# Designing a minibinder for an Alteromonas KIF-binding protein

This site on a KIF-binding protein from an unclassified Alteromonas posed a problem of mixed chemistry. Its helices placed oily side chains, which gain from burial, beside charged ones, which resist losing their water. A minibinder had to accommodate both.

Target sequence, possibly a single domain: MHLANLIRRDHRQWIESNPYEAFEKVKTMLAYGKQLLKYQHYHQALPYLSSAYETTQVIFNLVPRSPQLITTMTSNAIMLADAYKETSHYQASMWVLECTQDRLQADILKQHELCTKVVFFKHCADIVKQAIEELKAITLNSSFYGNVNKSDYHLH

Starting binder: DLIEFLREARERYEDDEELADEIEDAIEKFEDADDDDDDDDDDEAEEYAEQALELILIRKELRKLR

Predicted structure:
């Protein structure tokens, strides 16, 4: 645990010192993750999509919120959430979507006029909202058939 | 032009009613934007349109993989 925290801390410090270079790595990781999803290799895609998502969340506070950054975050979120869903990690899937929705809504609330940028943020938020609704429908059906390990899942 | 880009995309995907409807919804939202500028922001506006379409297409692709 302590060694893992130190490694993660060094990685975060590199991102914070090199945000534009880290963003290029995000795009590379997303491209590879997307390719794995195309061939339905959901488990193999998870580390690439999750690492890209974590890196993007760090970058988000360090660089301007360009259309490319917001699209990258949103597409990363829906791809990662889909991979979590297809591997039965429903809580992680919901967490990714809700975290992304919260960030997009925060940026929308900062604006006072309906400019092209705000419309774009709303478009992204609508895509995430639809993914959340689809995931909720699936998890309700799964709960209908019984969740044998739900208490283990929560680690009582 | 942002709107014209999206209209061309809608016609390109006209045979997919769900996708065409999503593109039309985006068009309506961008038509409501109150931007008065024409020229110097064309590159940025076109980028917004391209990115908006990209997200619609990625989502459609993910749904087809199931």
């Amino acid at each position: 645990m302590h060694l893992a925290n130190l490694i993660r801390r060094d990685h975060r410090q590199w991102i914070e010192s090199n945000p534009y270079e880290a963003f290029e790595k995000v795009k590379t990781m997303l491209a590879y993750g997307k390719q794995l999803l195309k061939y339905q290799h959901y488990h193999q895609a998870l580390p690439y999509l999750s690492s890209a998502y974590e890196t993007t969340q760090v970058i988000f506070n360090l660089v301007p919120r360009s259309p490319q950054l917001i699209t990258t975050m949103t597409s990363n979120a829906i791809m990662l959430a889909d991979a979590y869903k297809e591997t039965s990690h429903y809580q992680a899937s919901m967490w990714v979507l809700e975290c992304t929705q919260d960030r997009l809504q925060a940026d929308i609330l900062k604006q006072h006029e309906l400019c092209t940028k705000v419309v774009f943020f709303k478009h992204c938020a609508d895509i995430v909202k639809q993914a959340i609704e689809e995931l909720k429908a699936i998890t309700l059906n799964s709960s209908f058939y019984g969740n044998v390990n739900k208490s283990d899942y929560h680690l009582h | 032009d942002l709107i014209e880009f999206l209209r061309e995309a809608r016609e390109r995907y006209e045979d997919d009613e769900e996708l065409a409807d999503e593109i039309e919804d985006a068009i309506e939202k961008f038509e409501d934007a109150d931007d008065d500028d024409d020229d110097d922001d064309d590159d940025e506006a076109e980028e917004y349109a391209e990115q908006a379409l990209e997200l619609i297409l990625i989502r459609k692709e993910l749904r087809k993989l199931r």

Every structure and shift in binding described here came from computation, with no measurement behind it. Each candidate was made from the current lead, initially the starting binder, and compared with it. Residues numbered above 66 belong to the target; the others are the binder's unless stated.

## A33G

A33G underperformed in silico. In helix 2, Ala33 had rested against the target's Cys115, which glycine only grazed. Losing the methyl group probably cost both packing and helix stability.

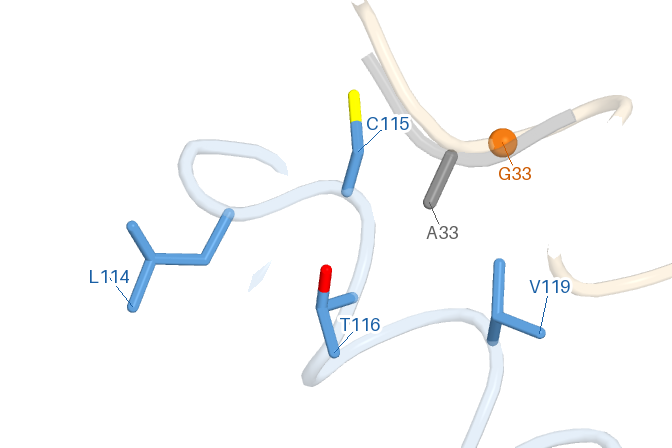
A33G near target Cys115 and Val119, with the old side chain gray, the new orange and target residues blue. The close-ups each come from a single predicted structure, whose polar contacts are dashed; only those that persist from model to model count as bonds in the text.

## A52N, E54K, L65W and R66Q

This candidate underperformed badly in silico. Ala52, in helix 3, had nestled against target Phe120 and His123, and Leu65 against target Lys38. No reliable binding arrangement emerged, so crowding at position 52 was only one possible cause.

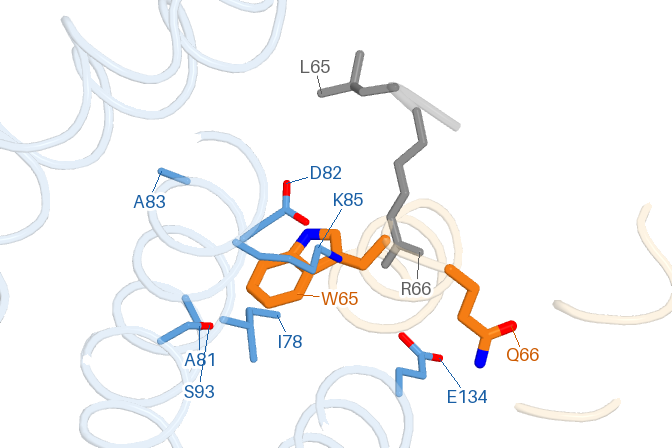
L65W and R66Q overlaid on the earlier pose, near target Asp82, Lys85 and Glu134.

## R59M

R59M roughly matched the current lead in silico and was not kept. Methionine gave up arginine's hydrogen bond to Gln130 and salt bridge to Glu134, but retained Ile127 and reached Ile78. Nonpolar packing apparently offset the polar losses.

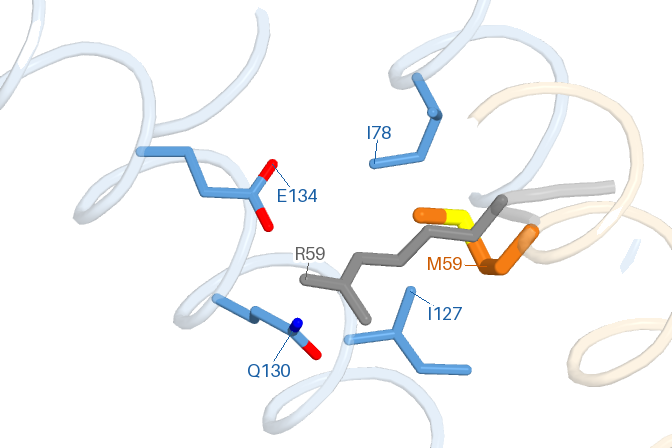
R59M among target Ile78, Ile127, Gln130 and Glu134.

## E22Y, K29R, A33S and E61H

Together, these substitutions greatly underperformed in silico. Lys29 had formed a salt bridge with target Asp126, and Glu61 with target Lys34. Disturbing those pairs may have hurt, but the complex was too uncertain to tell.

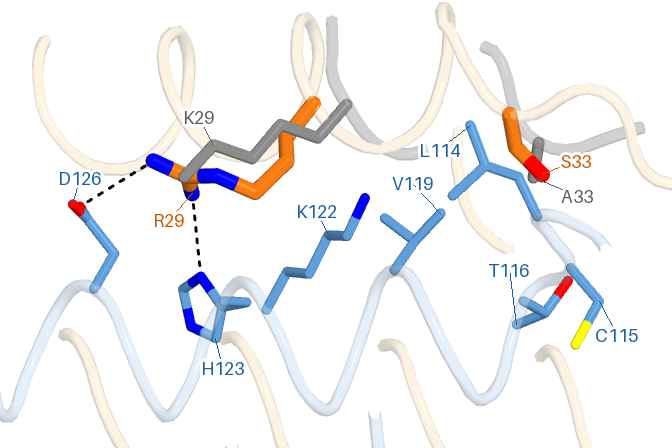
K29R and A33S near target Cys115, His123 and Asp126.

## I56V

In silico, I56V underperformed. Ile56 had leaned on the target's His123, whereas the shorter valine scarcely reached it, suggesting that length mattered here.

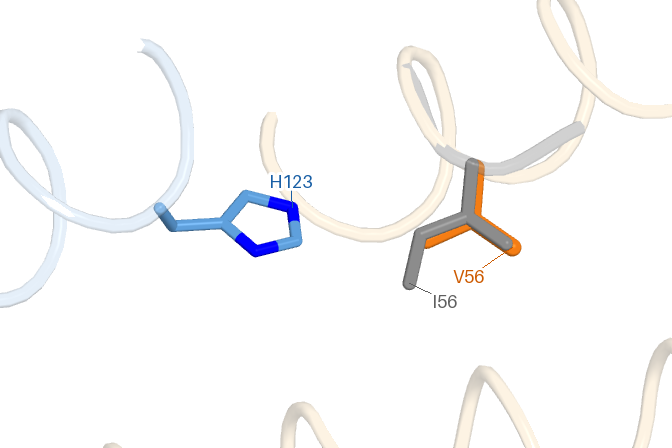
I56V beside target His123.

## R59W

R59W outperformed the starting binder in silico and became the current lead. Tryptophan spread from helix 3 across Ile78, Ile127, Gln130, Ala131 and Glu134, losing the salt bridge but preserving a hydrogen bond to Gln130. A broad ring bearing a donor plausibly supplied what methionine had lacked.

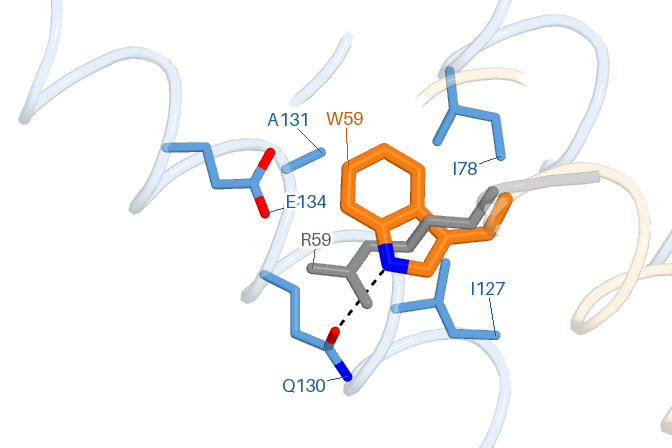
R59W among target Ile78, Ile127, Gln130, Ala131 and Glu134.

## Y48R, A52Y, L55R and R63M

This set underperformed by a wide margin in silico. Tyr48 had covered Pro67, Thr116, Lys117 and Phe120, while Leu55 sat among Thr74, Ser75, Cys124 and Ile127. The candidate could not be placed reliably; burying arginines in those spots was probably costly.

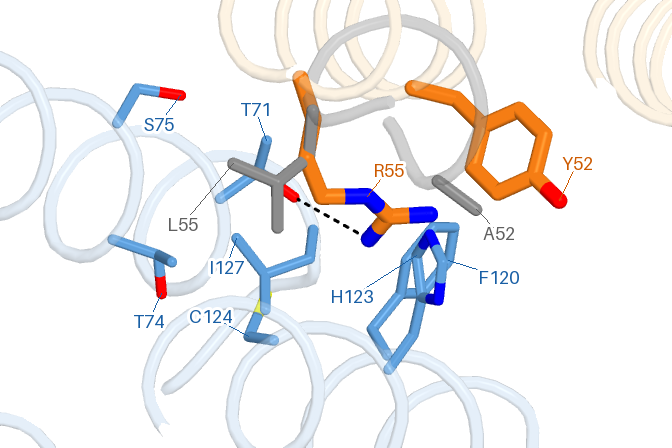
L55R and A52Y near target Phe120, His123 and Cys124.

## D36E, A52D, L55F and R66K

The combination sharply underperformed in silico. Its contacts were unresolved, but a carboxylate beside Phe120 or a bulky ring in Leu55's place could each have disrupted the packing of helix 3.

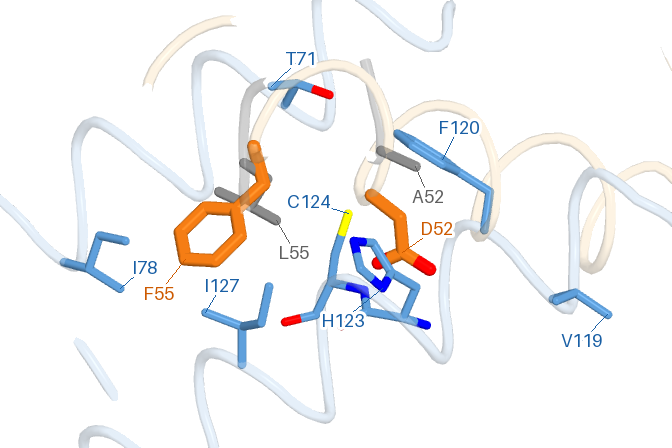
L55F and A52D overlaid on the earlier pose, near target Phe120, His123 and Ile127.

## Q51F, L55Y, I56L and W59I

In silico, this candidate underperformed severely. It removed the side chains that had hydrogen-bonded to Thr71 (Gln51) and Gln130 (Trp59), and enlarged position 55. Without a dependable structure, their effects could not be separated.

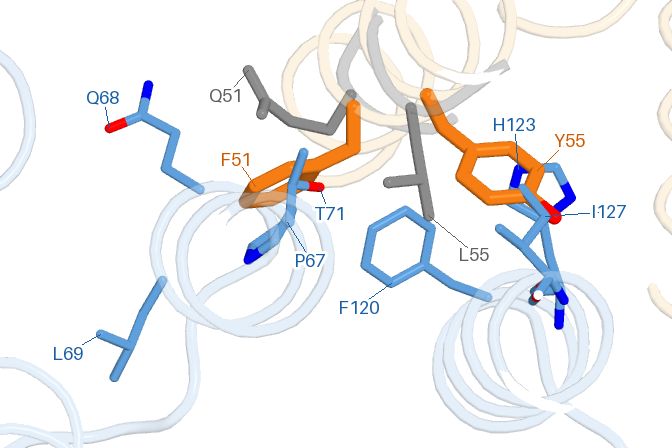
L55Y and Q51F overlaid on the earlier pose, near target Pro67, Thr71 and Phe120.

## E47Q

E47Q performed about as well as the current lead in silico and was set aside. Both side chains lay against Pro67, so the negative charge seemed dispensable.

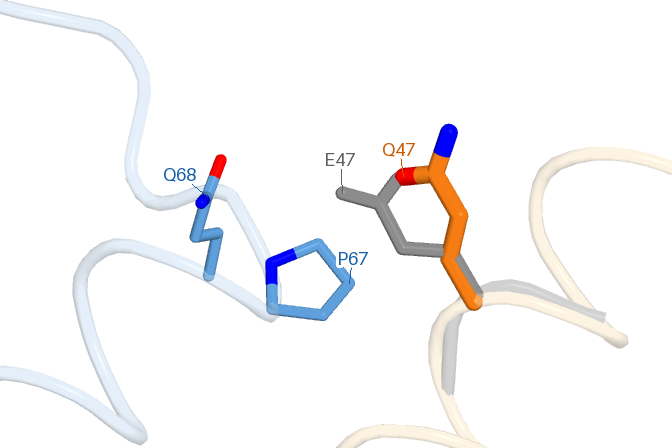
E47Q beside target Pro67 and Gln68.

## L2A, D40E, D42P and E47T

These substitutions outperformed the current lead in silico, and all were carried forward. Loop residue Asp40 had lacked a steady partner; the longer Glu40 met Cys115 and hydrogen-bonded to Thr116's backbone and side chain. Thr47 still touched Pro67, while Ala2 and Pro42 made no lasting target contact. Glutamate's reach offered a plausible explanation, though it was never tested alone.

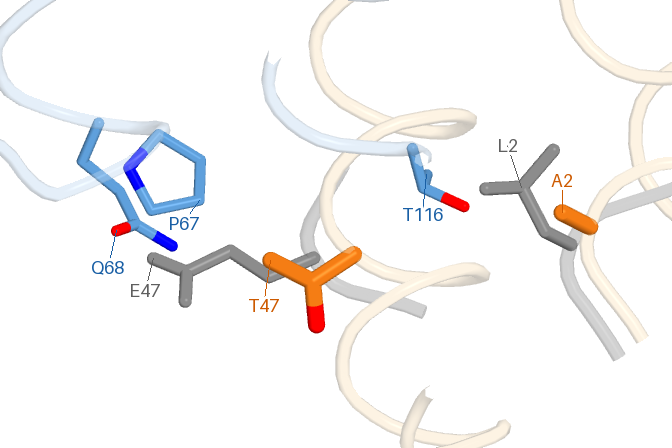
E47T and L2A with target Pro67, Gln68 and Thr116.

## K29L, D37A, Q51I and A52N

This group underperformed heavily in silico. It removed the groups pairing with Asp126 and Thr71 and again enlarged Ala52. Any of these changes might have explained why no convincing complex formed.

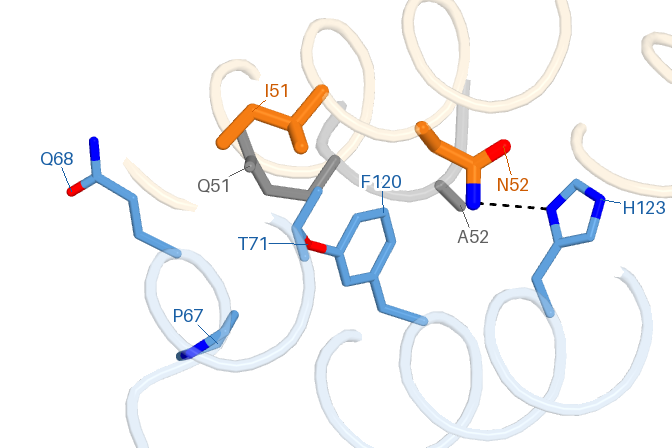
Q51I and A52N near target Thr71, Phe120 and His123.

## K29V, F30N, D37E and I56F

With these substitutions, the binder greatly underperformed in silico. Val29 touched Val119 but lost the Asp126 salt bridge, and Asn30 abandoned phenylalanine's packing against Thr116, Val119 and Phe120. New contacts from Glu37 to Cys115 and Phe56 to Ile127 evidently did not compensate.

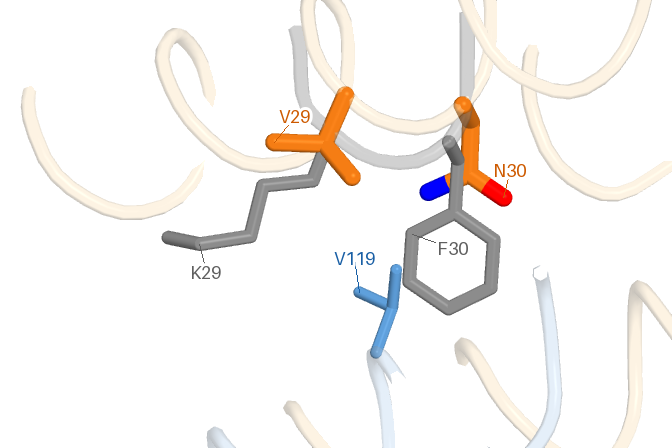
K29V and F30N near target Val119, with the old binder overlaid on the new pose.

## E18D

E18D made little difference in silico and was not adopted. Neither acid at this helix 2 position engaged the target consistently.

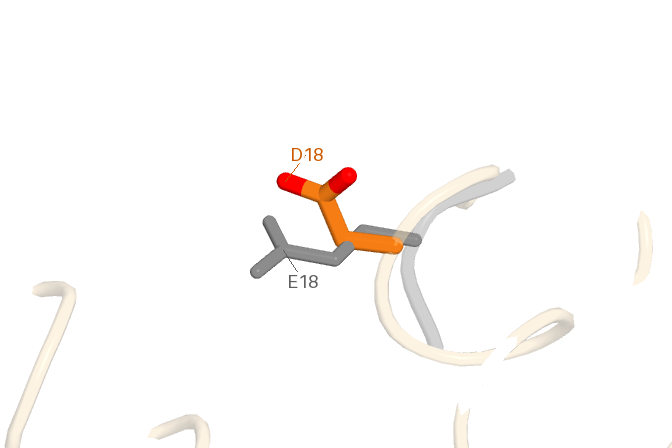
E18D, with no target residue near enough to draw.

## D37N, D38P, I58V and L62I

This candidate outperformed the current lead in silico and replaced it. In the loop, Asp37 had sat near the like-charged Glu113; neutral Asn37 instead hydrogen-bonded to Leu114's backbone. Pro38 had no steady partner. In helix 3, position 58 shifted from Ser75 and Met79 to Ile78, while Ile62 kept Ile78 and Met79 and added Asp82. Reduced repulsion and adjusted packing may both have contributed.

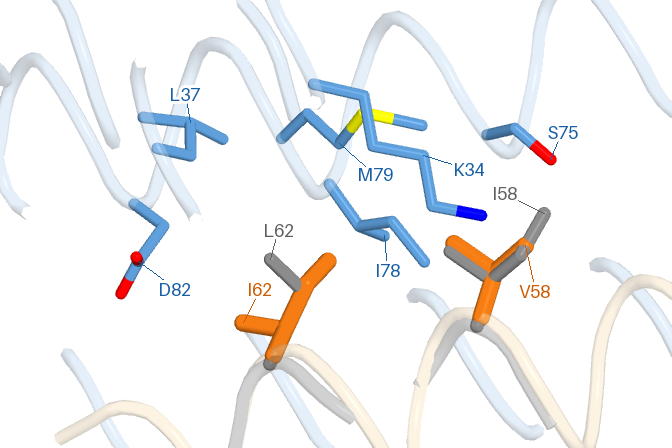
L62I and I58V near target Ser75, Ile78, Met79 and Asp82.

## E40Y, Q51V, L55A and I62L

In silico, the set underperformed drastically. It stripped away the groups hydrogen-bonding to Thr116 and Thr71, and alanine probably left a hollow where Leu55 had been. No trustworthy structure was available to confirm this.

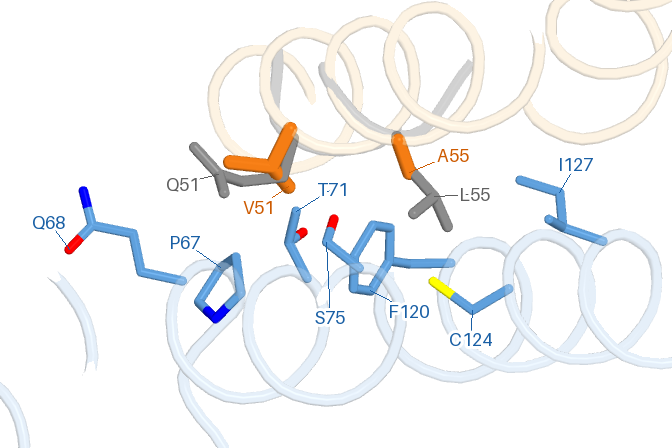
Q51V and L55A near target Thr71, Ser75 and Cys124.

## L65S

L65S came out about level in silico, leaving the current lead unchanged. Packing against target Lys38 gave way to a backbone hydrogen bond with target Gln40, suggesting a tolerant helix end.

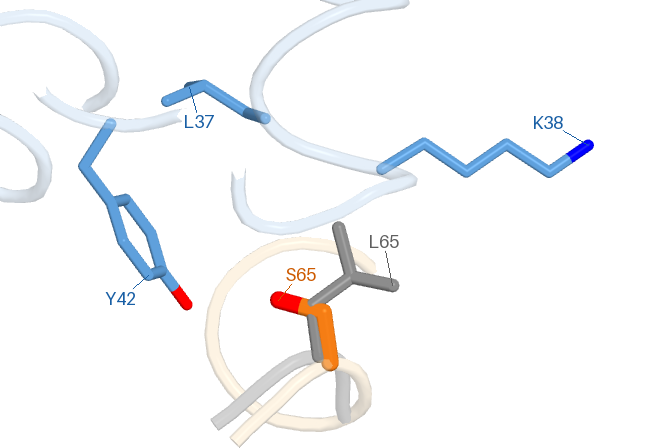
L65S near target Leu37, Lys38 and Tyr42.

## What this target wanted

The best design carried L2A, D37N, D38P, D40E, D42P, E47T, I58V, R59W and L62I. It far outperformed the starting binder in silico, with a confidently predicted interface.

Final binder: DAIEFLREARERYEDDEELADEIEDAIEKFEDADDDNPDEDPDEAETYAEQALELILVWKEIRKLR

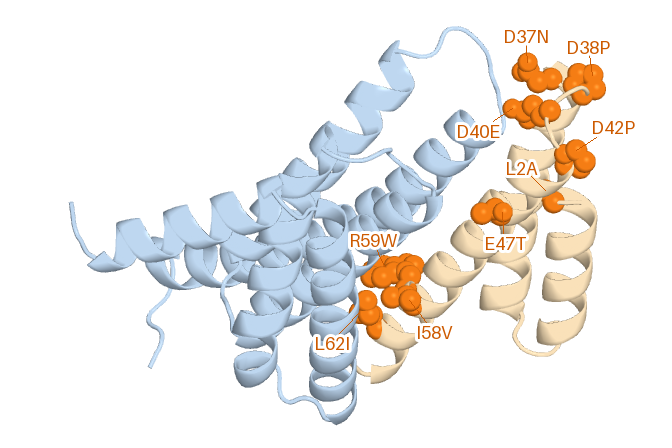
The final complex, with the target pale blue, the binder pale orange and substituted side chains as orange spheres.

The predictions favored a closely fitted helix 3: aromatic Tyr48 over Pro67 and Phe120, polar Gln51 at Thr71, small Ala52, and aliphatic side chains at 55, 56, 58 and 62. The clearest single gain came from tryptophan at 59, which combined broad packing around Ile127 with a hydrogen bond to Gln130.

Alongside that helix, they favored positive Lys29 opposite Asp126, aromatic Phe30 and Ala33's methyl near Val119, and a loop offering hydrogen bonds through neutral Asn37 and long Glu40.

They argued against trimming Ala33 or Ile56. Enlarging Ala52 or replacing Gln51 or Leu55 always accompanied large losses in predicted binding, although those warnings, like the preferences at 29, 30, 48, 58, 62 and the loop, rested on combined substitutions. Positions 18, 47 and 65 appeared more forgiving.